Researcher: The target is a VapC family toxin from a type II toxin-antitoxin system of Niveispirillum.

Target sequence: MSFVVDSSVVLTWLLPDEAREDLRPLFRRMTLSGAHAPILLRYEVTNVLVNAQRRSRIGAAYRQGAVADLEIMPIRYSVPLQSTSMARIAELAVTHGLTGYDAAYLALALDLGLPLASIDKQLLQVATLLGVPTL

Starting minibinder: MSKKDKKRKKRKKKKKLDKLVDKAFDATYDRWLEAFREANSDDDDSDDDDDGDKFDGRIPFSIFVKDFEKEIEKLEKQ

Co-folded model of the target and the binder:
């Protein structure tokens, strides 16, 4: 069964100091069944990796490998569709006190009827309130 | 064989397959994570630090998948 994944979880798969043993089941589930994300995920992760290199947390070769890994991970990216319109995302963000970025992940999970995986406690609390299973 | 017996056998076979997949995944993941951590280990006692050839030692995800598939095949033969 697939799921919607946010950048916080993906970064635990790509960055050495963020690796978390308790999230191994999510990596397994992504590997076996794939995951879904808004196309926004690609830019959020890239930005974190660029900043990590800029701060000498990782080297250029590491960043290049991490980006390459993200490109081949079985993550299906949504483009803007009527069901994930910007107006709906904005309404979710305003109503529940989320950033527009977090609301995009939540909107996708609602639209696909899939569980949401994140380490952001506020996002998970809102997902639960709206009947979205959390991983 | 009754319908009840067929259903019970199907559940038992699926459970055995799930355990095999989990075992193969965990073994492959442990090796992948170990390589990941070794590439980033703090080994800074050397004065003749390595030059500009900084390979990070990561196992690419494509290789992880191949290793996982091989581990499944290995365990199926046991």
């Amino acid at each position: 069964m697939s799921f919607v994944v946010d950048s916080s979880v993906v970064l635990t798969w790509l960055l050495p100091d963020e690796a978390r043993e308790d999230l191994r089941p999510l990596f397994r589930r992504m590997t076996l069944s794939g995951a879904h994300a808004p196309i926004l995920l690609r830019y959020e992760v890239t930005n974190v990796l660029v900043n990590a290199q800029r701060r000498s947390r990782i080297g250029a070769a590491y960043r290049q490998g991490a980006v390459a890994d993200l490109e081949i991970m079985p993550i299906r990216y949504s483009v803007p569709l009527q069901s994930t319109s910007m107006a709906r995302i904005a309404e979710l963000a305003v109503t529940h006190g989320l950033t527009g970025y977090d609301a995009a992940y939540l909107a996708l999970a609602l639209d696909l009827g899939l569980p949401l995986a994140s380490i952001d406690k506020q996002l998970l609390q809102v997902a639960t309130l709206l009947g979205v299973p959390t991983l | 064989m009754s319908k009840k017996d067929k259903k019970r056998k199907k559940r038992k076979k699926k459970k055995k397959l799930d355990k095999l997949v989990d075992k193969a995944f965990d073994a492959t993941y442990d090796r992948w994570l170990e390589a990941f951590r070794e590439a980033n280990s703090d080994d800074d006692d050397s004065d003749d630090d390595d030059d500009g050839d900084k390979f990070d030692g990561r196992i690419p995800f494509s290789i992880f998948v191949k290793d996982f598939e091989k581990e499944i095949e290995k365990l199926e033969k046991q």

Modeller: All structures and outcomes here come from computation, and no affinity is measured.

Researcher: The first round makes Y29S and D30W in the binder. Y29 rests against the target's R24 and F27, while D30 forms a salt bridge with R24 near the like-charged E21. Would this hurt the binder's grip?

Modeller: Yes, predicted binding weakens sharply, and no reliable pose emerges. Losing both an aromatic ring and a charge partner around R24 probably costs too much.

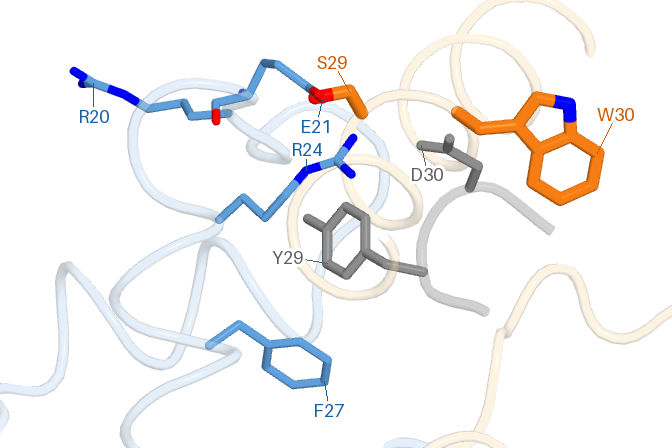
Y29S and D30W overlaid on the earlier pose near target E21, R24 and F27, with old side chains gray, new ones orange and target residues blue. Here and below, any dashes link polar atoms that lie close in one sampled model; the description keeps to bonds found in a majority of the models.

Researcher: Binder F25 sits against target F27, R28 and T31, and D56 has no lasting contact. Do F25L and D56E make a weaker binder?

Modeller: Yes, much weaker in the prediction, with its placement uncertain. Leucine may not cover the surface that the ring does, though D56E could contribute.

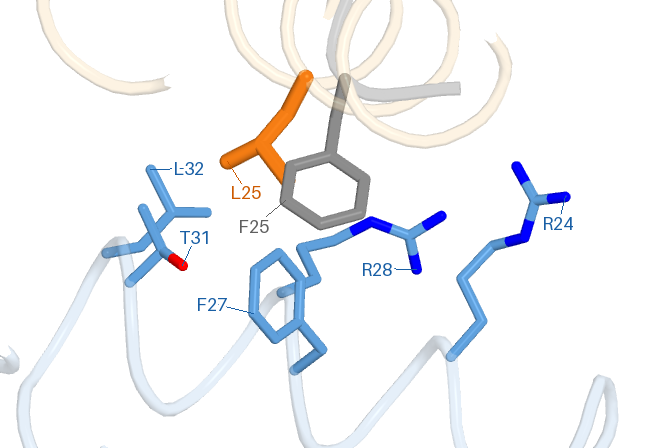
F25L near target F27, R28 and T31.

Researcher: Next come F25Q, F36Y and F61Y. Besides F25, these replace F36, which touches target P16, and F61, which nestles among target F27, M30, T31, D69, I72, M73 and P74. Does this variant bind less well than the current lead?

Modeller: Yes, it is predicted to bind far less well and has no dependable pose. Polar glutamine seems a poor substitute for F25, but the mutations cannot be separated.

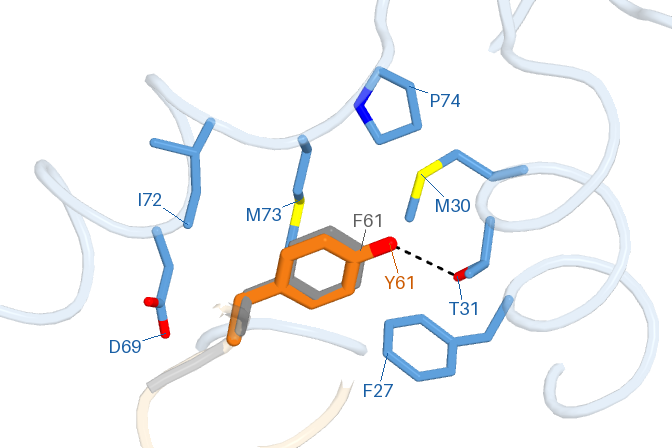
F61Y among target F27, M30, T31 and I72.

Researcher: Binder D26 forms salt bridges with target R24 and R28. Would D26E, together with F36M and F61L, loosen the grip?

Modeller: Yes, binding is expected to weaken. The model cannot place this variant with confidence, so no contacts explain the loss.

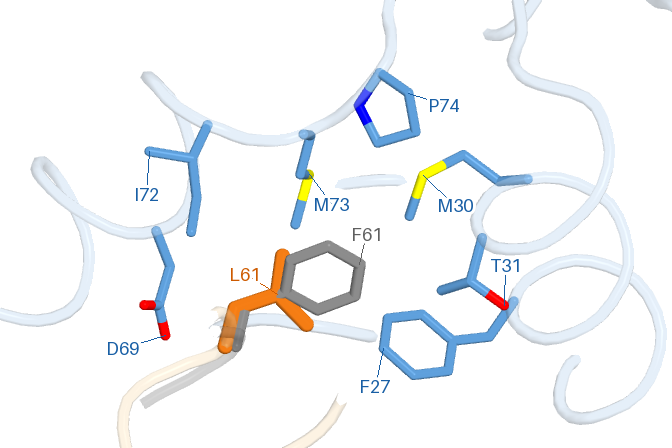
F61L beside target F27, I72 and M73.

Researcher: Do F36M and F61L weaken the binder if D26 stays?

Modeller: Yes, predicted binding still falls, although a pose now emerges. M36 reaches target W13, L14 and Y62 as well as P16, and binder A39 and N40 gain contacts. But L61 loses target M30, T31 and P74, suggesting that leucine underfills this pocket.

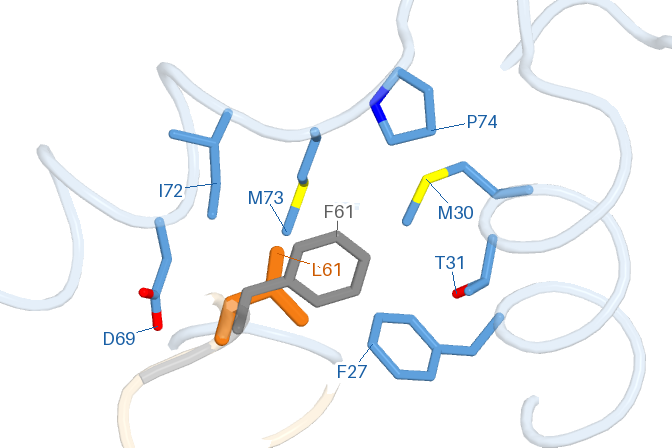
F61L with target M30, T31, I72 and P74.

Researcher: Now F36D, by target P16, comes with F68Y, whose original ring leans on target L32. Does this bind less well than the current lead?

Modeller: Yes, less well by prediction. D36 keeps P16 and hydrogen-bonds to target Y62, and Y68 stays on L32. Binder L33 gains target A19, but binder V21 loses L32. Added polarity may suit these nonpolar patches poorly.

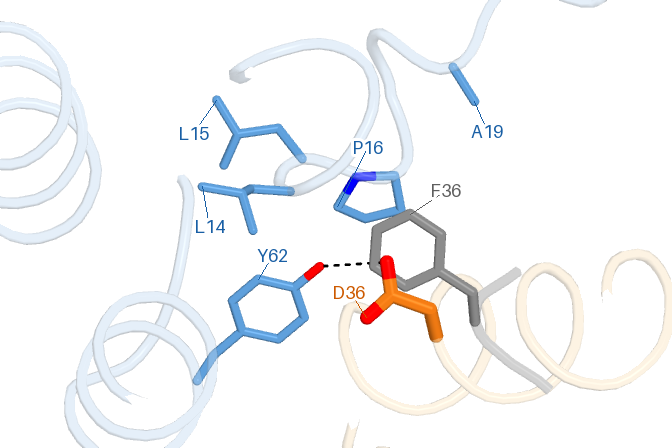
F36D near target P16 and Y62.

Researcher: F25W and Y29R replace two rings that lie against target F27. Would they hurt the grip?

Modeller: Yes, the predicted loss is large, with no trustworthy pose. Tryptophan may be too bulky, and arginine could repel target R24.

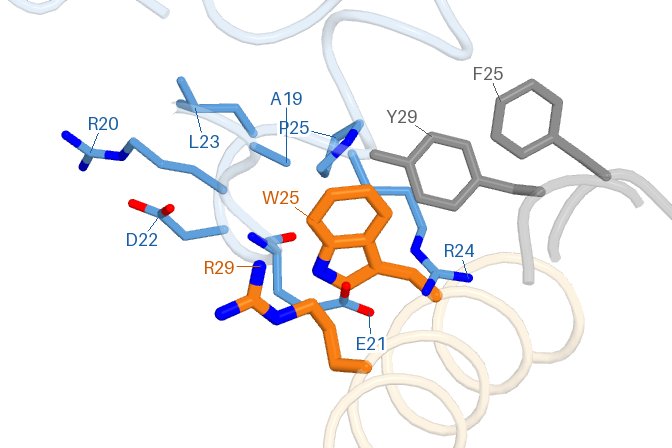
F25W and Y29R overlaid on the earlier pose near target E21, L23 and R24.

Researcher: Y29D changes the tyrosine on R24 and F27, and S62A changes a serine that grazes target I72. Is this a weaker binder?

Modeller: Yes, far weaker as modelled, and its position is unresolved. Aspartate could complement R24, but probably cannot replace the ring's contact with F27.

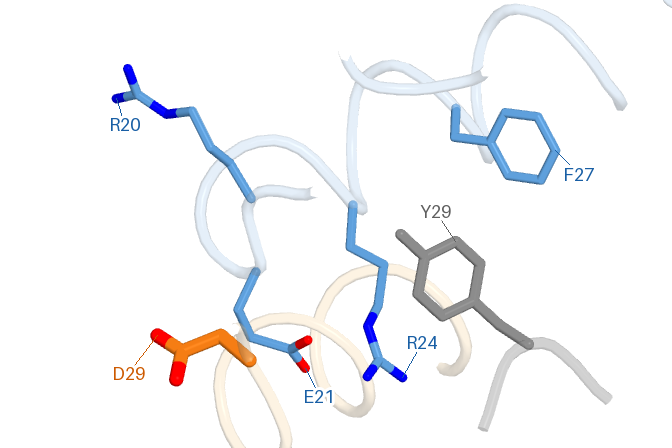
Y29D overlaid on the earlier pose near target R24 and F27.

Researcher: F55Y alters a loop residue with no stable contact, and F61Y alters the ring in the pocket by target T31. Does the pair bind less well than the current lead?

Modeller: No, it is predicted to bind better and becomes the current lead. Y61 keeps the pocket contacts and the backbone hydrogen bond to target D69, and adds a hydrogen bond to T31. Y55 still has no steady partner, so the hydroxyl at 61 is the likelier cause, though it is not tested alone.

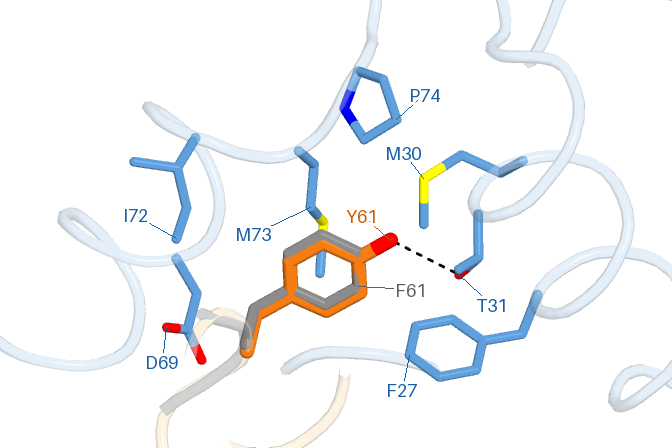
F61Y among target F27, M30, T31 and D69.

Researcher: Would Y29N, at the R24 and F27 patch, hurt the grip when paired with D50E, at a loop position with no regular contact?

Modeller: Yes, predicted binding drops steeply. N29 keeps R24 but loses F27, E50 finds no partner, and binder F36 picks up target L14. This again suggests that position 29 needs its ring.

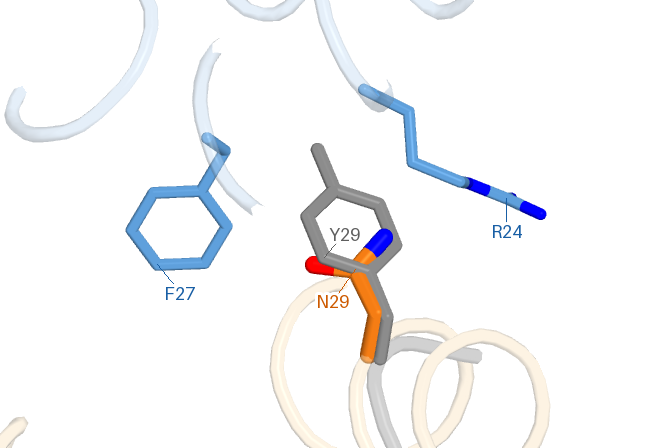
Y29N beside target R24 and F27.

Researcher: Binder F64 also rests on target F27. Do F64A and D50E make a weaker binder?

Modeller: Yes, a much weaker one is predicted, without a credible pose. Alanine probably leaves a gap beside F27, but D50E appears in both of these losses and cannot be excluded.

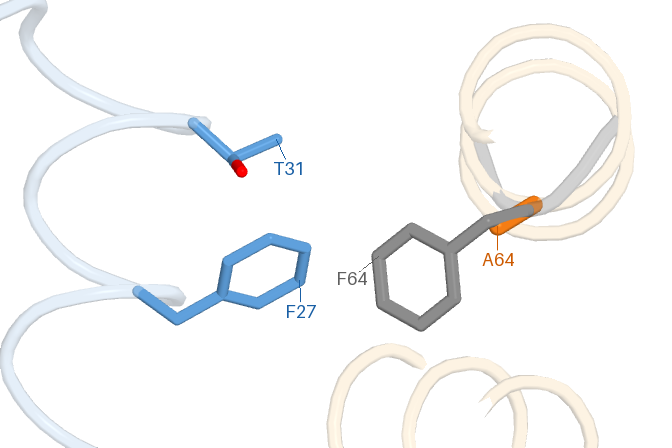
F64A near target F27 and T31.

Researcher: D26N neutralizes the partner of target R24 and R28, and D53A changes a loop residue with no consistent contact. Does this bind less well than the current lead?

Modeller: No, computed binding improves, and both mutations carry forward. N26 trades the salt bridges for a hydrogen bond to R24, and A53 settles against target I58. Binder K54 and Y55 now form backbone hydrogen bonds with target S56 and R57, respectively. Removing the charge at 53 may let the loop dock, though either mutation could matter.

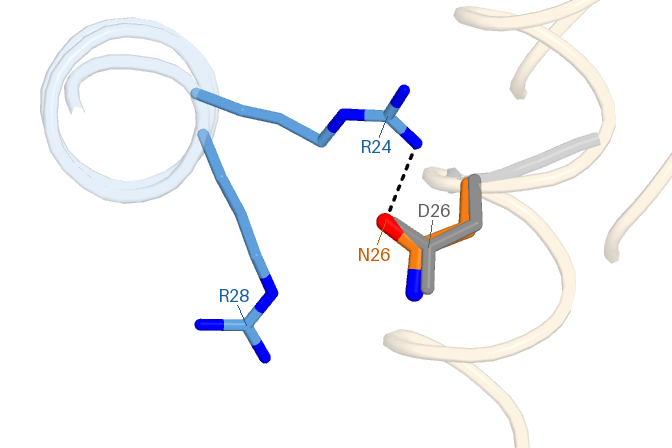
D26N beside target R24 and R28.

Researcher: Next are L33M, D56T and G57K. Binder L33 only brushes target E21, D56 brushes G59 and Y62, and G57 brushes Y62. Would these hurt the grip?

Modeller: No, they are predicted to improve it, making this the current lead. M33 skims target A19, T56 skims A61 and Y62, and K57 skims Y62. Such faint contacts do not explain the gain.

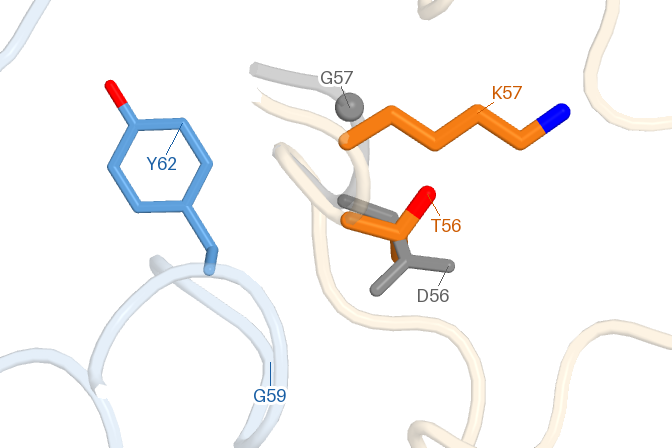
D56T and G57K near target G59 and Y62.

Researcher: Binder D22 forms a salt bridge with target R28, while S41 has no persistent contact. Do D22E and S41A weaken the binder?

Modeller: No, predicted binding is about the same, so neither is kept. E22 preserves the bridge and also lies against R28, while A41 stays unengaged. Either acid seems to serve.

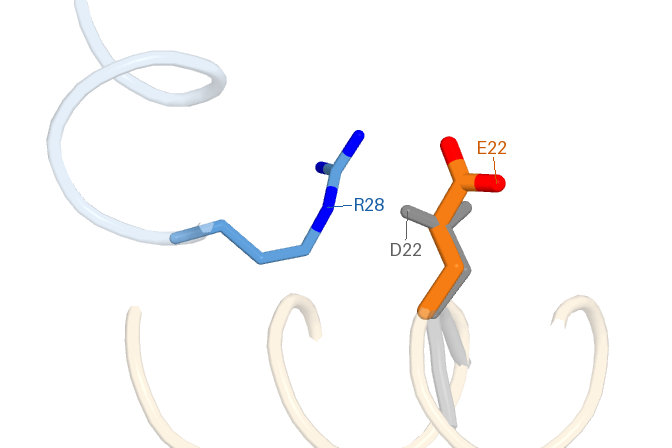
D22E beside target R28.

Researcher: D30L replaces the acid paired with target R24, and P60F replaces a proline just touching target D69. Does this bind less well than the current lead?

Modeller: Yes, far less well in the model, with no convincing pose. Leucine cannot form the salt bridge, and losing proline may reshape the loop before Y61.

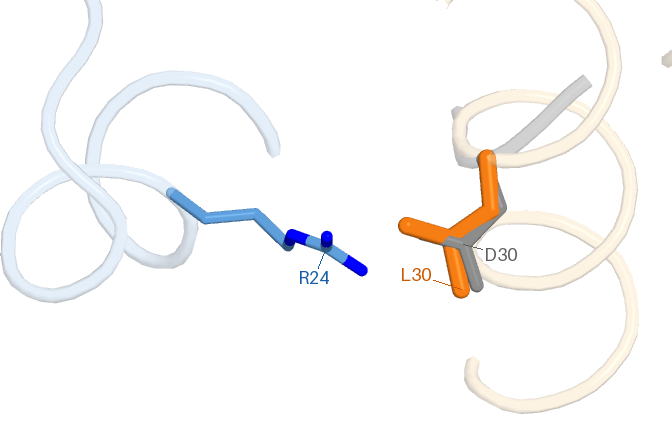
D30L overlaid on the earlier pose near target R24.

Researcher: D22E, by target R28, returns with T56F, where threonine lightly meets target A61 and Y62. Would that hurt the grip?

Modeller: Yes, weaker binding is expected, even though E22 keeps its bridge and F56 lies against Y62. Since D22E appears harmless alongside S41A, T56F is the likelier cause, perhaps because its bulk disturbs the loop.

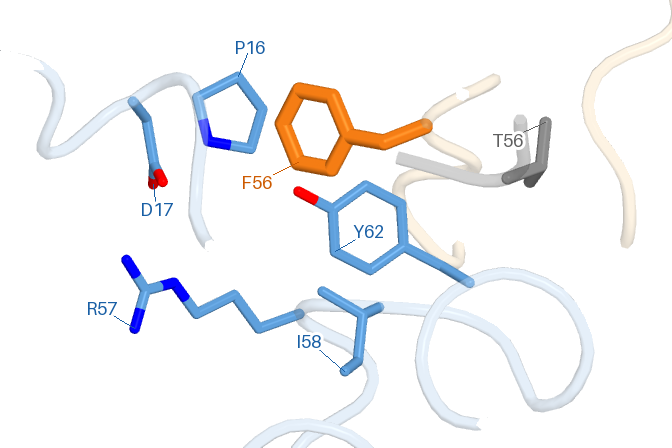
T56F near target R57, I58 and Y62.

Researcher: Now Y55S and R58L. Binder Y55 contacts target P16, D17 and Y62 and pairs with the backbone of R57 and G59. Binder R58 lies along target L14, Y62, G65 and A66, hydrogen-bonds to Y62 and L14's backbone, and forms a salt bridge with D69. Is the variant a weaker binder?

Modeller: Yes, it is predicted to be weaker. S55 disengages, and L58 keeps only nonpolar contact with Y62 and A66. Binder N40 gains target P16, but K54 loses its bond to target S56 and F25 loses target T31. The original pair probably anchors the loop.

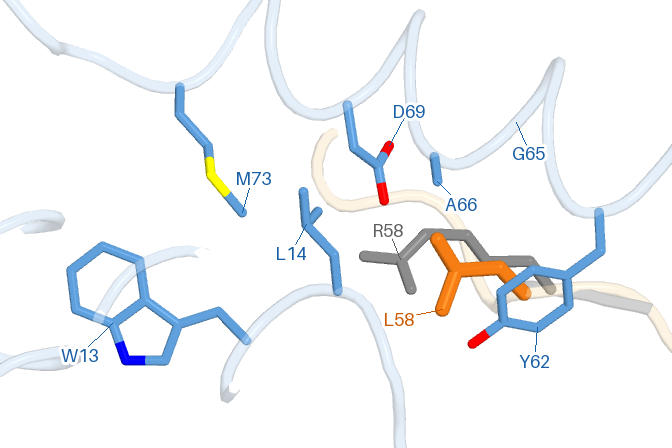
R58L near target L14, Y62, A66 and D69.

Researcher: Which design is best overall?

Modeller: The one carrying D26N, L33M, D53A, F55Y, D56T, G57K and F61Y. Its modelled interface is confident, and its predicted binding is far better than the starting design's.

Final sequence: MSKKDKKRKKRKKKKKLDKLVDKAFNATYDRWMEAFREANSDDDDSDDDDDGAKYTKRIPYSIFVKDFEKEIEKLEKQ

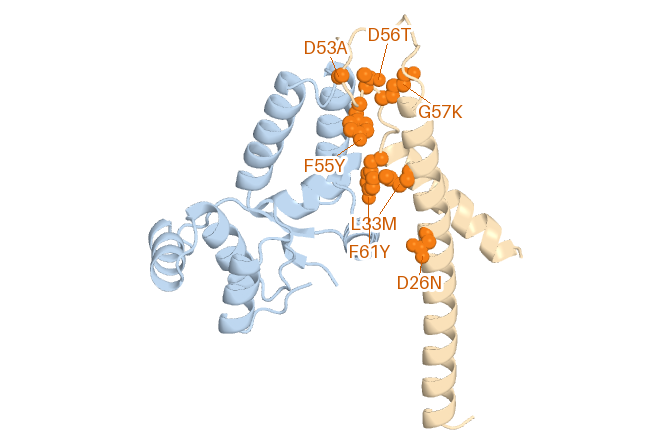
The final complex, with the target pale blue, the binder pale orange and side chains that differ from the start as orange spheres.

Researcher: What does this target want from a binder?

Modeller: The predictions favor an aromatic cluster around target F27, made of binder F25, Y29, W32, Y61 and F64, with Y61 also hydrogen-bonding to T31. Nonpolar V21 and F68 cover target L32, and F36 covers P16. Acids at binder 22 and 30 pair with target R28 and R24, while 26 can be a neutral amide. In the loop, the predictions favor a small A53, backbone pairing through K54 and Y55, and R58 reaching target D69.

They disfavor shrinking the aromatic residues, replacing F25 or Y29, putting a hydrophobic residue at 30 or a bulky ring at 56, and removing Y55 and R58 together. Because every round combines mutations, these preferences for individual positions remain inferences.